The nanobody covered a patch of a bacterial N-acetyltransferase domain-containing protein made of a helix rich in acidic residues and a neighbouring cluster of aromatic and aliphatic side chains. Every structure and outcome here was computed, and none rests on a binding measurement.

Target sequence: MFVIEEVKSEDQKMAVVAEILKDLPEWFGIPESTQAYIEGAKDLRVWAAYQESDVVGFISLSYSSEECAEIDCLGVKKSFQGQGIGRELITTIEREAVKQVDYLQVKTVAEGSNKDYDRTNVFYRSLGFKKLEIFPQLWDLKNPCQILIKKIN

Starting nanobody: EVQLLESGGGLVQAGDSLRLSCAASGRTYLILRIGWFRQAPGKEREFVAAISWYGDSTYYADSVKGRFTISRDNAKNTVYLQMNSLKPEDTAIYYCAARRFRRFGTSFTEDQIDYWGQGTQVTVSS

Modelled complex:
């Protein structure tokens, strides 16, 4: 059983993101980029999932344009994956984003490059996200960027 | 959107020192690495130095190691390039440059730079 709450404190946002990403080196294995996610969280809206008093996941929200929101970062601790936490985190920001936009996007590693990201792609697809386009050089060639998009309104 | 504004360029003599500043404003949380490129007349723009926005890692071109020092003032969102023992070969337009954070990729090459300043002239006379 878990509850989702918005994290308002800058220090708490950083702490939540740091704790979750530390558990997920398979997806977040570049230390400099992980530090940027942690520090950047101060300027974003963040929701955390708690089981009892323990943080088990988070999602951060940004707006890519006046017409499209973005899952900036989403993470669920490995031992808590497969329990619907990621789905509820996404649903939570959908309810918030629909107040302003009709579309939600996420950037992830395209299918066929990494088994851990292949699971991530299945997860987003199961939630109604559709393939928009692959940008092979947006990140780096070893991690081609797939944009997935969902109409939320 | 990130804006970069350089200052501190000028005319100096060989052996002198000069300090460049680059003030970052706007959505500065997007920055992963920030630093300097330079372009001498008739030459391609080349990397000089960079520093991690969220850490203390510094990077230098071989041609400036030991003479130039990059540093950052977190409170002012400003990076500095201290240039000592200047040579006529250091004459160039110096550009502040920043690479934005992305999930992958940390290189600080010209084709990966997302934000450029307008440049400041440094002239070193014999």
């Amino acid at each position: 059983m878990f509850v989702i709450e918005e994290v308002k404190s800058e220090d708490q946002k950083m702490a939540v993101v740091a704790e979750i990403l530390k558990d997920l080196p398979e997806w977040f294995g570049i230390p400099e980029s992980t530090q940027a996610y942690i520090e950047g969280a101060k300027d974003l809206r963040v929701w955390a999932a708690y089981q009892e008093s323990d943080v088990v996941g988070f999602i951060s929200l940004s707006y890519s344009s006046e017409e499209c929101a973005e899952i900036d970062c989403l993470g669920v601790k490995k031992s808590f994956q497969g329990q619907g936490i990621g789905r509820e985190l996404i649903t939570t920001i959908e309810r918030e984003a629909v107040k302003q936009v009709d579309y939600l996007q996420v950037k992830t590693v395209a299918e066929g490059s990494n088994k851990d990201y292949d699971r991530t792609n299945v997860f987003y697809r199961s939630l109604g996200f559709k393939k928009l386009e692959i940008f092979p050089q947006l990140w780096d060639l070893k991690n081609p960027c797939q944009i997935l998009i969902k109409k939320i309104n | 959107e990130v804006q970069l504004l350089e200052s501190g360029g000028g005319l100096v003599q060989a052996g002198d020192s000069l300090r460049l500043s680059c003030a970052a404003s706007g959505r500065t949380y997007l920055i992963l690495r920030i630093g300097w490129f330079r372009q001498a007349p008739g030459k391609e723009r080349e990397f000089v130095a960079a520093i991690s926005w969220y850490g203390d890692s510094t990077y230098y071109a071989d041609s400036v190691k030991g003479r130039f020092t990059i540093s950052r003032d977190n409170a002012k969102n400003t990076v500095y390039l201290q240039m000592n023992s200047l040579k006529p070969e250091d004459t160039a337009i110096y550009y502040c440059a920043a690479r934005r954070f992305r999930r992958f990729g940390t290189s600080f090459t010209e084709d990966q730079i997302d934000y450029w300043g307008q440049g400041t002239q440094v002239t070193v006379s014999s």

Residues were numbered sequentially along each chain, without an antibody numbering scheme. At the start, CDR1 and CDR2 lay along the target's helix from Glu32 to Asp43, while CDR3 reached its Tyr37, Tyr117 and Trp139. Each candidate was built on the baseline, the best design up to that point, and compared with it. All mutations were in the binder.

The first candidate was p.Leu32Gly in CDR1, where the leucine had packed against the target's Glu32. The mutant was expected to bind more avidly and became the baseline. Glycine only grazed Glu32, but binder Arg27 and Tyr59 gained hydrogen bonds and Tyr54 reached target Gly40, while Ser52 and Arg103 each lost a hydrogen bond. Removing bulk may have let the loops settle differently on the helix.

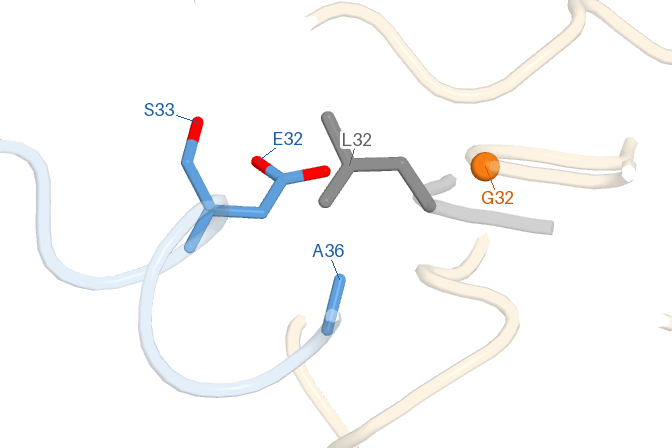
The p.Leu32Gly site near target Glu32, Ser33 and Ala36, with the old side chain gray, the new one orange and target residues blue. Here and below, any dashes link polar atoms that lie close in one sampled model; a bond that most other predictions lack is treated as absent in the text.

Next, p.Gly32Arg replaced that glycine, with its faint contact to target Glu32. According to the prediction, the binder became worse at holding the target. It adopted a different pose, with arginine lying against target Asp43 and hydrogen-bonding to its backbone. Despite its complementary charge, the long side chain probably did not fit the earlier arrangement.

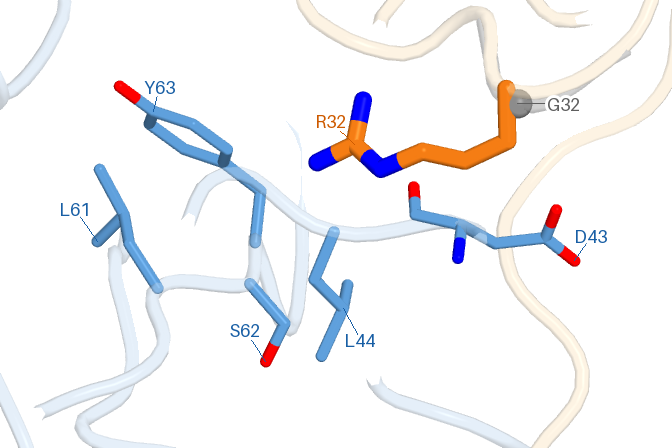
The p.Gly32Arg site near target Asp43, Leu44 and Tyr63, with the old binder superposed on the new pose.

One candidate combined p.Arg27Leu, p.Gly55Phe and p.Phe104Gly. Arg27 had hydrogen-bonded to the backbone of target Tyr63, and Gly55 through its own backbone to Glu39. Phe104, in CDR3, had nestled among target Ile30, Val109, Tyr117, Trp139 and Asn143. Per the model, the set probably lowered affinity sharply. No reliable pose emerged. Emptying the phenylalanine's largely hydrophobic pocket was a plausible cause, though not an isolated one.

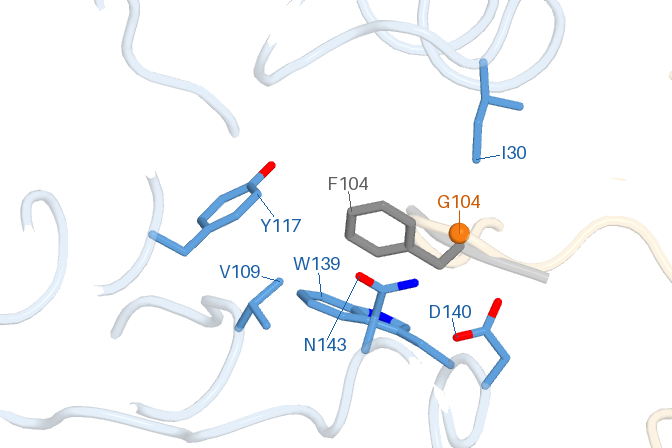
The p.Phe104Gly site among target Ile30, Val109, Tyr117 and Trp139, with the variant superposed on the baseline pose.

In CDR2, p.Ser52Asp, p.Tyr54Lys and p.Tyr59Ile came together. Ser52 had brushed target Glu32, Tyr59 had hydrogen-bonded to it, and Tyr54 had covered Ala36, Glu39 and Gly40. Against the baseline, these were predicted to leave a far poorer binder. The model could not place it with confidence. A carboxylate beside Glu32, a missing ring and a lost hydrogen bond could each have contributed.

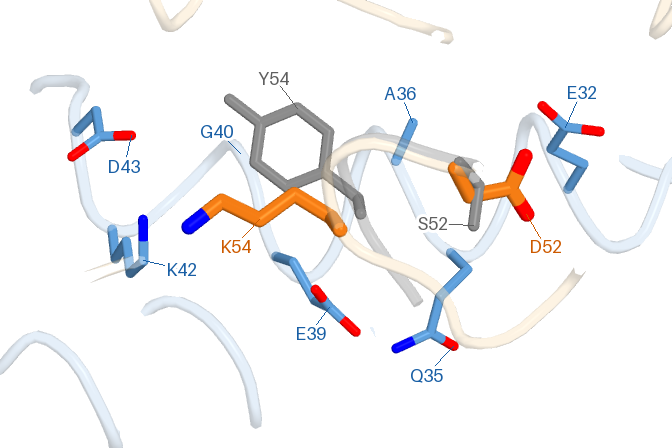
The p.Tyr54Lys and p.Ser52Asp sites near target Glu32, Ala36 and Glu39, with the variant superposed on the baseline pose.

Another candidate carried p.Arg33Asn, p.Arg102Gln and p.Phe104Ile. Arg33 had formed a salt bridge with target Glu32, and Phe104 had filled its pocket. Arg102 had rested on target Trp139 and made hydrogen bonds from its backbone to Ser33 and to the backbone of Leu138. Predicted recognition was much poorer than in the baseline, and the pose was undefined. Two positive charges and an aromatic ring had gone at once, so their shares could not be separated.

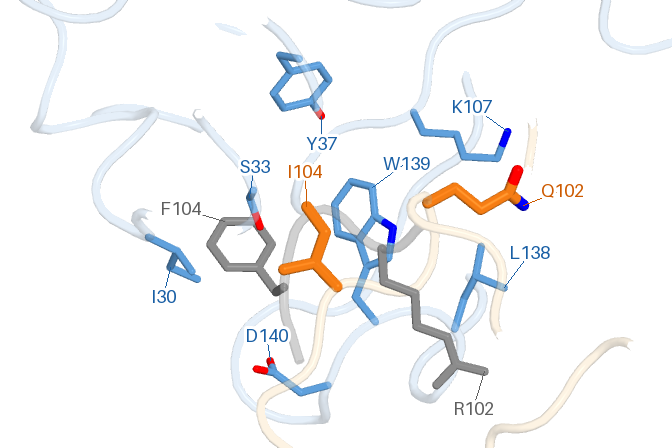
The p.Phe104Ile and p.Arg102Gln sites near target Ile30, Leu138 and Trp139, with the variant superposed on the baseline pose.

The single mutation p.Arg33Thr replaced the CDR1 arginine paired with target Glu32. This mutant was expected to bind less avidly than the baseline. Threonine made no lasting contact, presumably being too short, and lacking the charge, to replace the salt bridge.

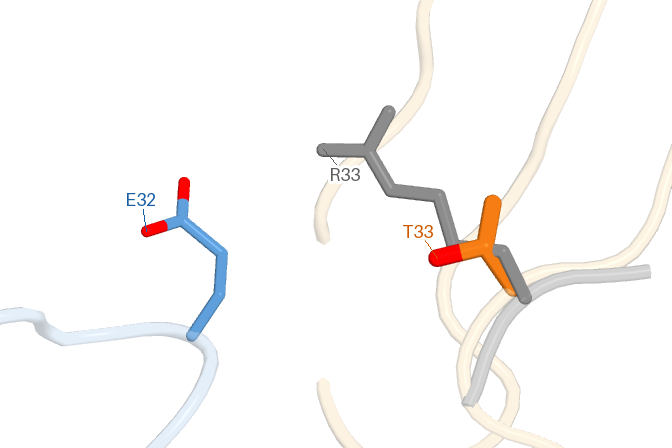
The p.Arg33Thr site beside target Glu32.

In CDR3, p.Arg103Pro replaced an arginine that had touched target Phe28, Tyr37, Tyr117 and Trp139, hydrogen-bonding to Tyr117 and, through its backbone, to Ser33. According to the prediction, the binder was about as good at holding the target, and the baseline stood. Proline kept the Ser33 bond and the packing on Tyr37 and Trp139. The arginine's longer reach was apparently dispensable, or was offset by a stiffer loop.

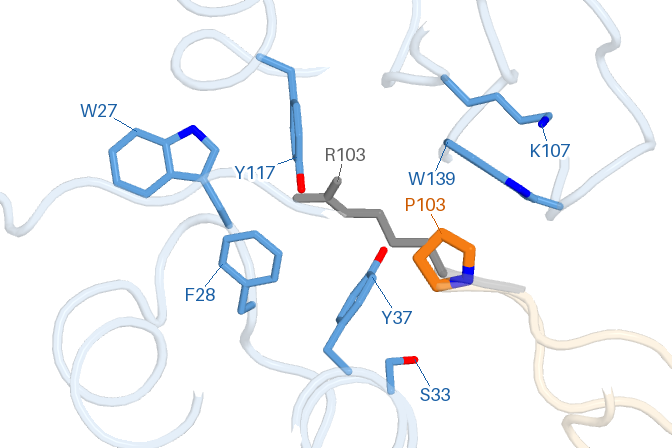
The p.Arg103Pro site among target Phe28, Ser33, Tyr37, Tyr117 and Trp139.

The mutation p.Phe101His changed a CDR3 ring that had lain on target Ser33, Ala36 and Tyr37. Per the model, it probably lowered affinity. The binder docked differently, with histidine against target Leu44, Ser62 and Tyr63. A smaller, more polar ring may have covered the helix less well.

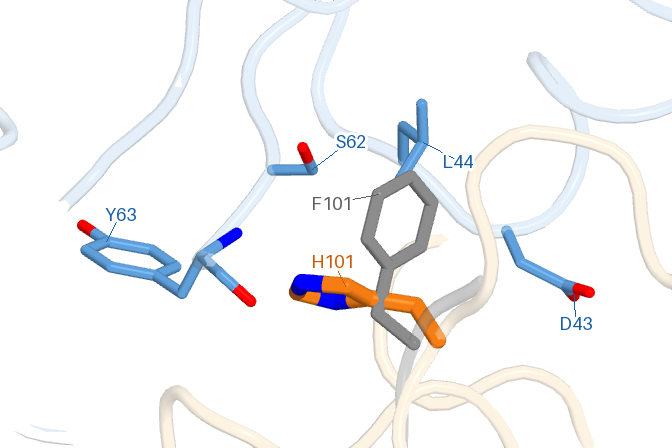
The p.Phe101His site near target Leu44, Ser62 and Tyr63, with the old binder superposed on the new pose.

With p.Tyr54Asn, the change fell on the tyrosine over target Ala36, Glu39 and Gly40. It was predicted to leave a much poorer binder than the baseline. Asparagine touched target Glu32 instead. Binder Tyr29 gained contacts with Glu39, Gly40 and Asp43, but Arg27, Tyr59 and Arg103 lost hydrogen bonds. The flat surface left by small alanine and glycine residues seemed to need a broad ring, whose removal disturbed all three loops.

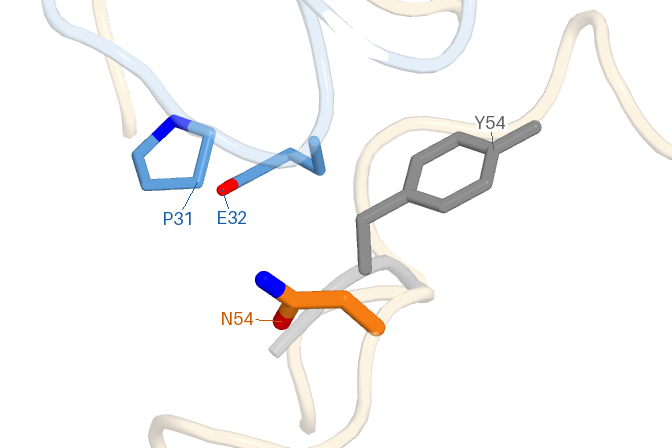
The p.Tyr54Asn site near target Pro31 and Glu32, with the old binder superposed on the new pose.

Then p.Arg103Tyr replaced the arginine lying among the target's Phe28, Tyr37, Tyr117 and Trp139. In this variant, predicted recognition was poorer than in the baseline. The pose changed, and tyrosine packed against target Tyr37 and Asp72, hydrogen-bonding to the latter. A site that accepted flexible arginine or compact proline may have lacked room for a large, rigid ring.

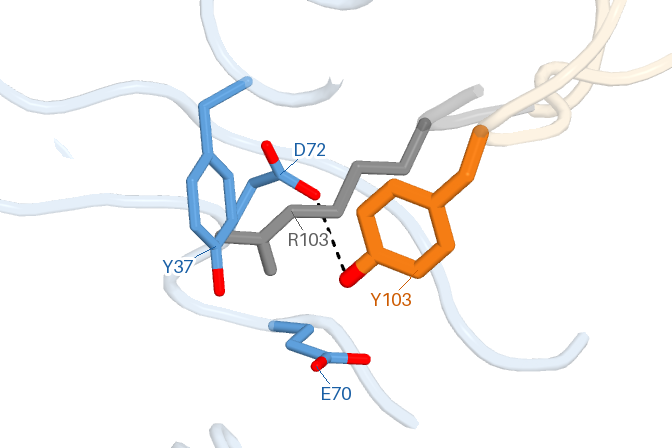
The p.Arg103Tyr site near target Tyr37, Glu70 and Asp72, with the old binder superposed on the new pose.

The combination p.Tyr54Trp, p.Phe101Ser and p.Arg103Phe altered both rings flanking target Ala36, along with the arginine that reached Tyr117. The mutant was expected to bind less avidly than the baseline. In a new pose, tryptophan met target Lys13 and Arg45, serine bonded to the backbone of Asp43, and phenylalanine lay on Ala36 and Tyr37. This agreed with the single mutations at binder positions 101 and 103, but left tryptophan's own effect unknown.

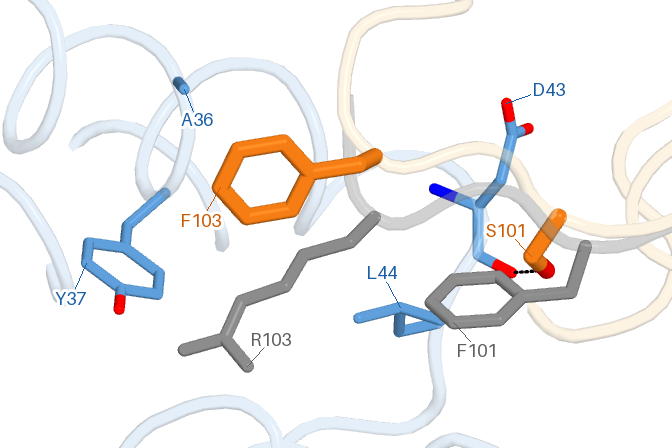
The p.Arg103Phe and p.Phe101Ser sites near target Ala36, Tyr37 and Asp43, with the old binder superposed on the new pose.

A further candidate joined p.Ile34Met, p.Arg100Leu and p.Arg102Pro. Of the old residues, only Arg102 had held steady contacts, with target Ser33, Leu138 and Trp139. According to the prediction, the binder became far worse at holding the target. It moved to another pose, with proline on target Asp43 and neither methionine nor leucine engaged. The contacts pointed to position 102, although effects on folding could not be excluded.

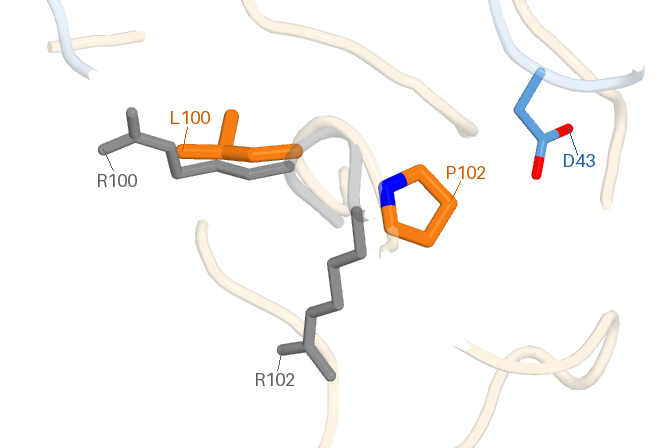
The p.Arg102Pro and p.Arg100Leu sites with target Asp43, the old binder superposed on the new pose.

In CDR1, p.Arg27Asp reversed the charge of the residue bonded to the backbone of target Tyr63. Per the model, it probably reduced affinity. Aspartate found no stable partner. It could not donate the arginine's hydrogen bond, and its charge likely suited this acidic surface poorly.

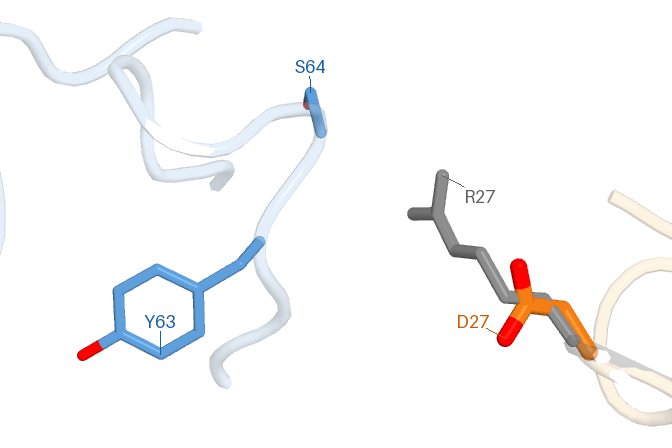
The p.Arg27Asp site near target Tyr63 and Ser64.

Tested alone, p.Arg102Pro replaced the arginine linking target Ser33, Leu138 and Trp139. It was predicted to leave a far poorer binder than the baseline. The pose again changed, with proline on target Asp43, so this mutation sufficed for a loss like the triple mutant's. Proline lacks both a backbone NH and arginine's reach, and either could have mattered here.

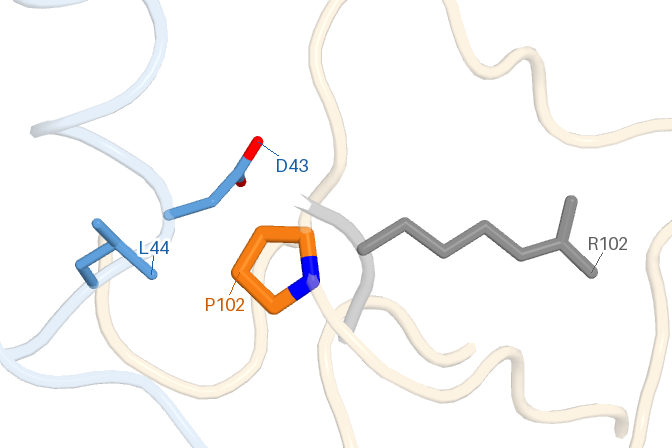
The p.Arg102Pro site near target Asp43 and Leu44, with the old binder superposed on the new pose.

The set p.Tyr29Arg, p.Gly55Ala and p.Tyr59Asn spanned CDR1 and CDR2. Tyr29 had packed on target Asp43, while the Gly55 backbone had bonded to Glu39 and Tyr59 to Glu32. Predicted recognition improved, and this variant became the baseline. Arg29 lay on target Leu44 and formed a salt bridge with Asp72. Ala55 skimmed Glu32, Asn59 made no steady contact, and binder Ser52 regained its bond to Glu32. The new charge pair was a plausible source of the gain, but was not tested alone.

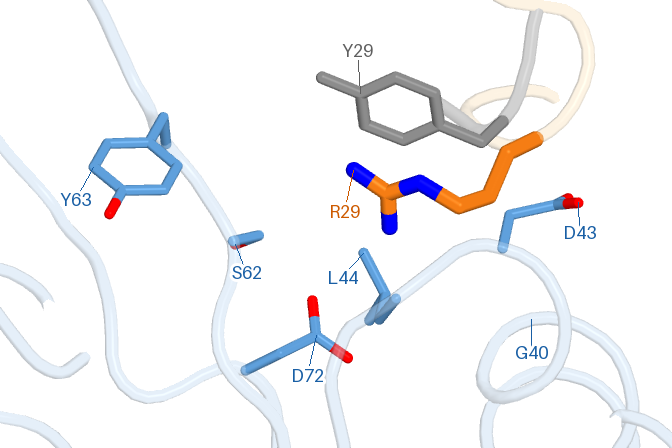
The p.Tyr29Arg site near target Asp43, Leu44 and Asp72.

On that baseline came p.Arg29Ser, p.Phe101Tyr and p.Arg103Pro. Arg29 had paired with target Asp72, Phe101 had covered Ser33, Ala36 and Tyr37, and Arg103 had sat in the aromatic cluster. The mutant was expected to bind more avidly, and all three mutations were carried forward. The pose shifted. Ser29 hydrogen-bonded to target Asp43 and the backbone of Glu39, while Tyr101 spanned Ala36, Tyr37 and Gly40 and bonded to Asp72. Pro103 kept Ser33, Tyr37 and Trp139. Binder Arg27 and Leu30 closed onto Asp43, and Arg33 lost its salt bridge. Since proline alone had been neutral earlier, the new polar contacts perhaps drove the gain.

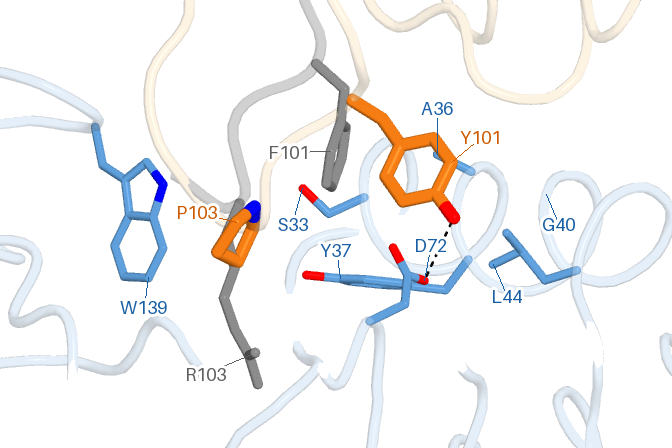
The p.Arg103Pro and p.Phe101Tyr sites near target Ala36, Tyr37, Asp72 and Trp139.

Another set comprised p.Ser52Asn, p.Phe104Ala and p.Gly105Phe. Ser52 had hydrogen-bonded to target Glu32, Phe104 had occupied its pocket, and Gly105 had lightly touched Trp139 and Asp140. According to the prediction, the binder became much worse at holding the target. No trustworthy pose was found. A ring one position along apparently could not substitute for Phe104, though crowding at 105 or the change at 52 might also have been responsible.

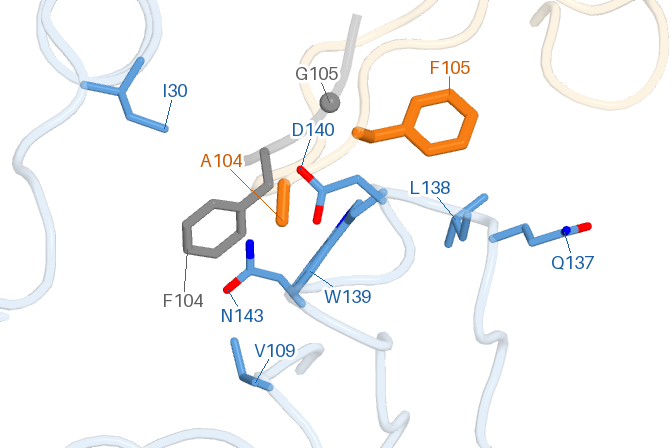
The p.Phe104Ala and p.Gly105Phe sites near target Ile30, Trp139 and Asp140, with the variant superposed on the baseline pose.

The best design overall carried p.Tyr29Ser, p.Leu32Gly, p.Gly55Ala, p.Tyr59Asn, p.Phe101Tyr and p.Arg103Pro. It was predicted to bind far better than the starting nanobody, through a confidently modelled interface.

Final nanobody: EVQLLESGGGLVQAGDSLRLSCAASGRTSLIGRIGWFRQAPGKEREFVAAISWYADSTNYADSVKGRFTISRDNAKNTVYLQMNSLKPEDTAIYYCAARRYRPFGTSFTEDQIDYWGQGTQVTVSS

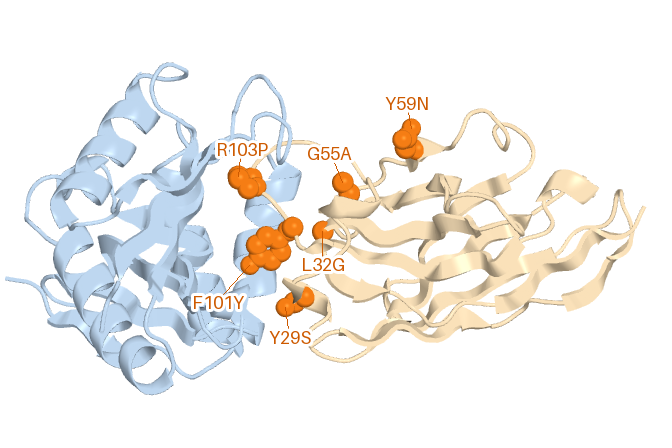
The whole final complex, with the target pale blue, the binder pale orange and side chains differing from the start as orange spheres.

The predictions favored a binder that laid broad rings, Tyr54 and Phe101 or Tyr101, on the helix around target Ala36, and kept Arg102 against Trp139. They also favored Phe104 in the pocket beside target Ile30 and Val109: every candidate without it lost a defined pose, although it was never mutated alone. Binder position 32 did best with glycine, and 103 accepted arginine or proline. The target's acidic residues were met by hydrogen-bond donors and positive charge, with Ser52 at Glu32, Arg27 and Ser29 at Asp43, and Arg100 and Tyr101 at Asp72. Individual salt bridges could be traded away when other contacts formed. The predictions disfavored aspartate at 27, bulk at 32, threonine at 33, smaller polar residues at 54 or 101, proline at 102 and a large aromatic ring at 103.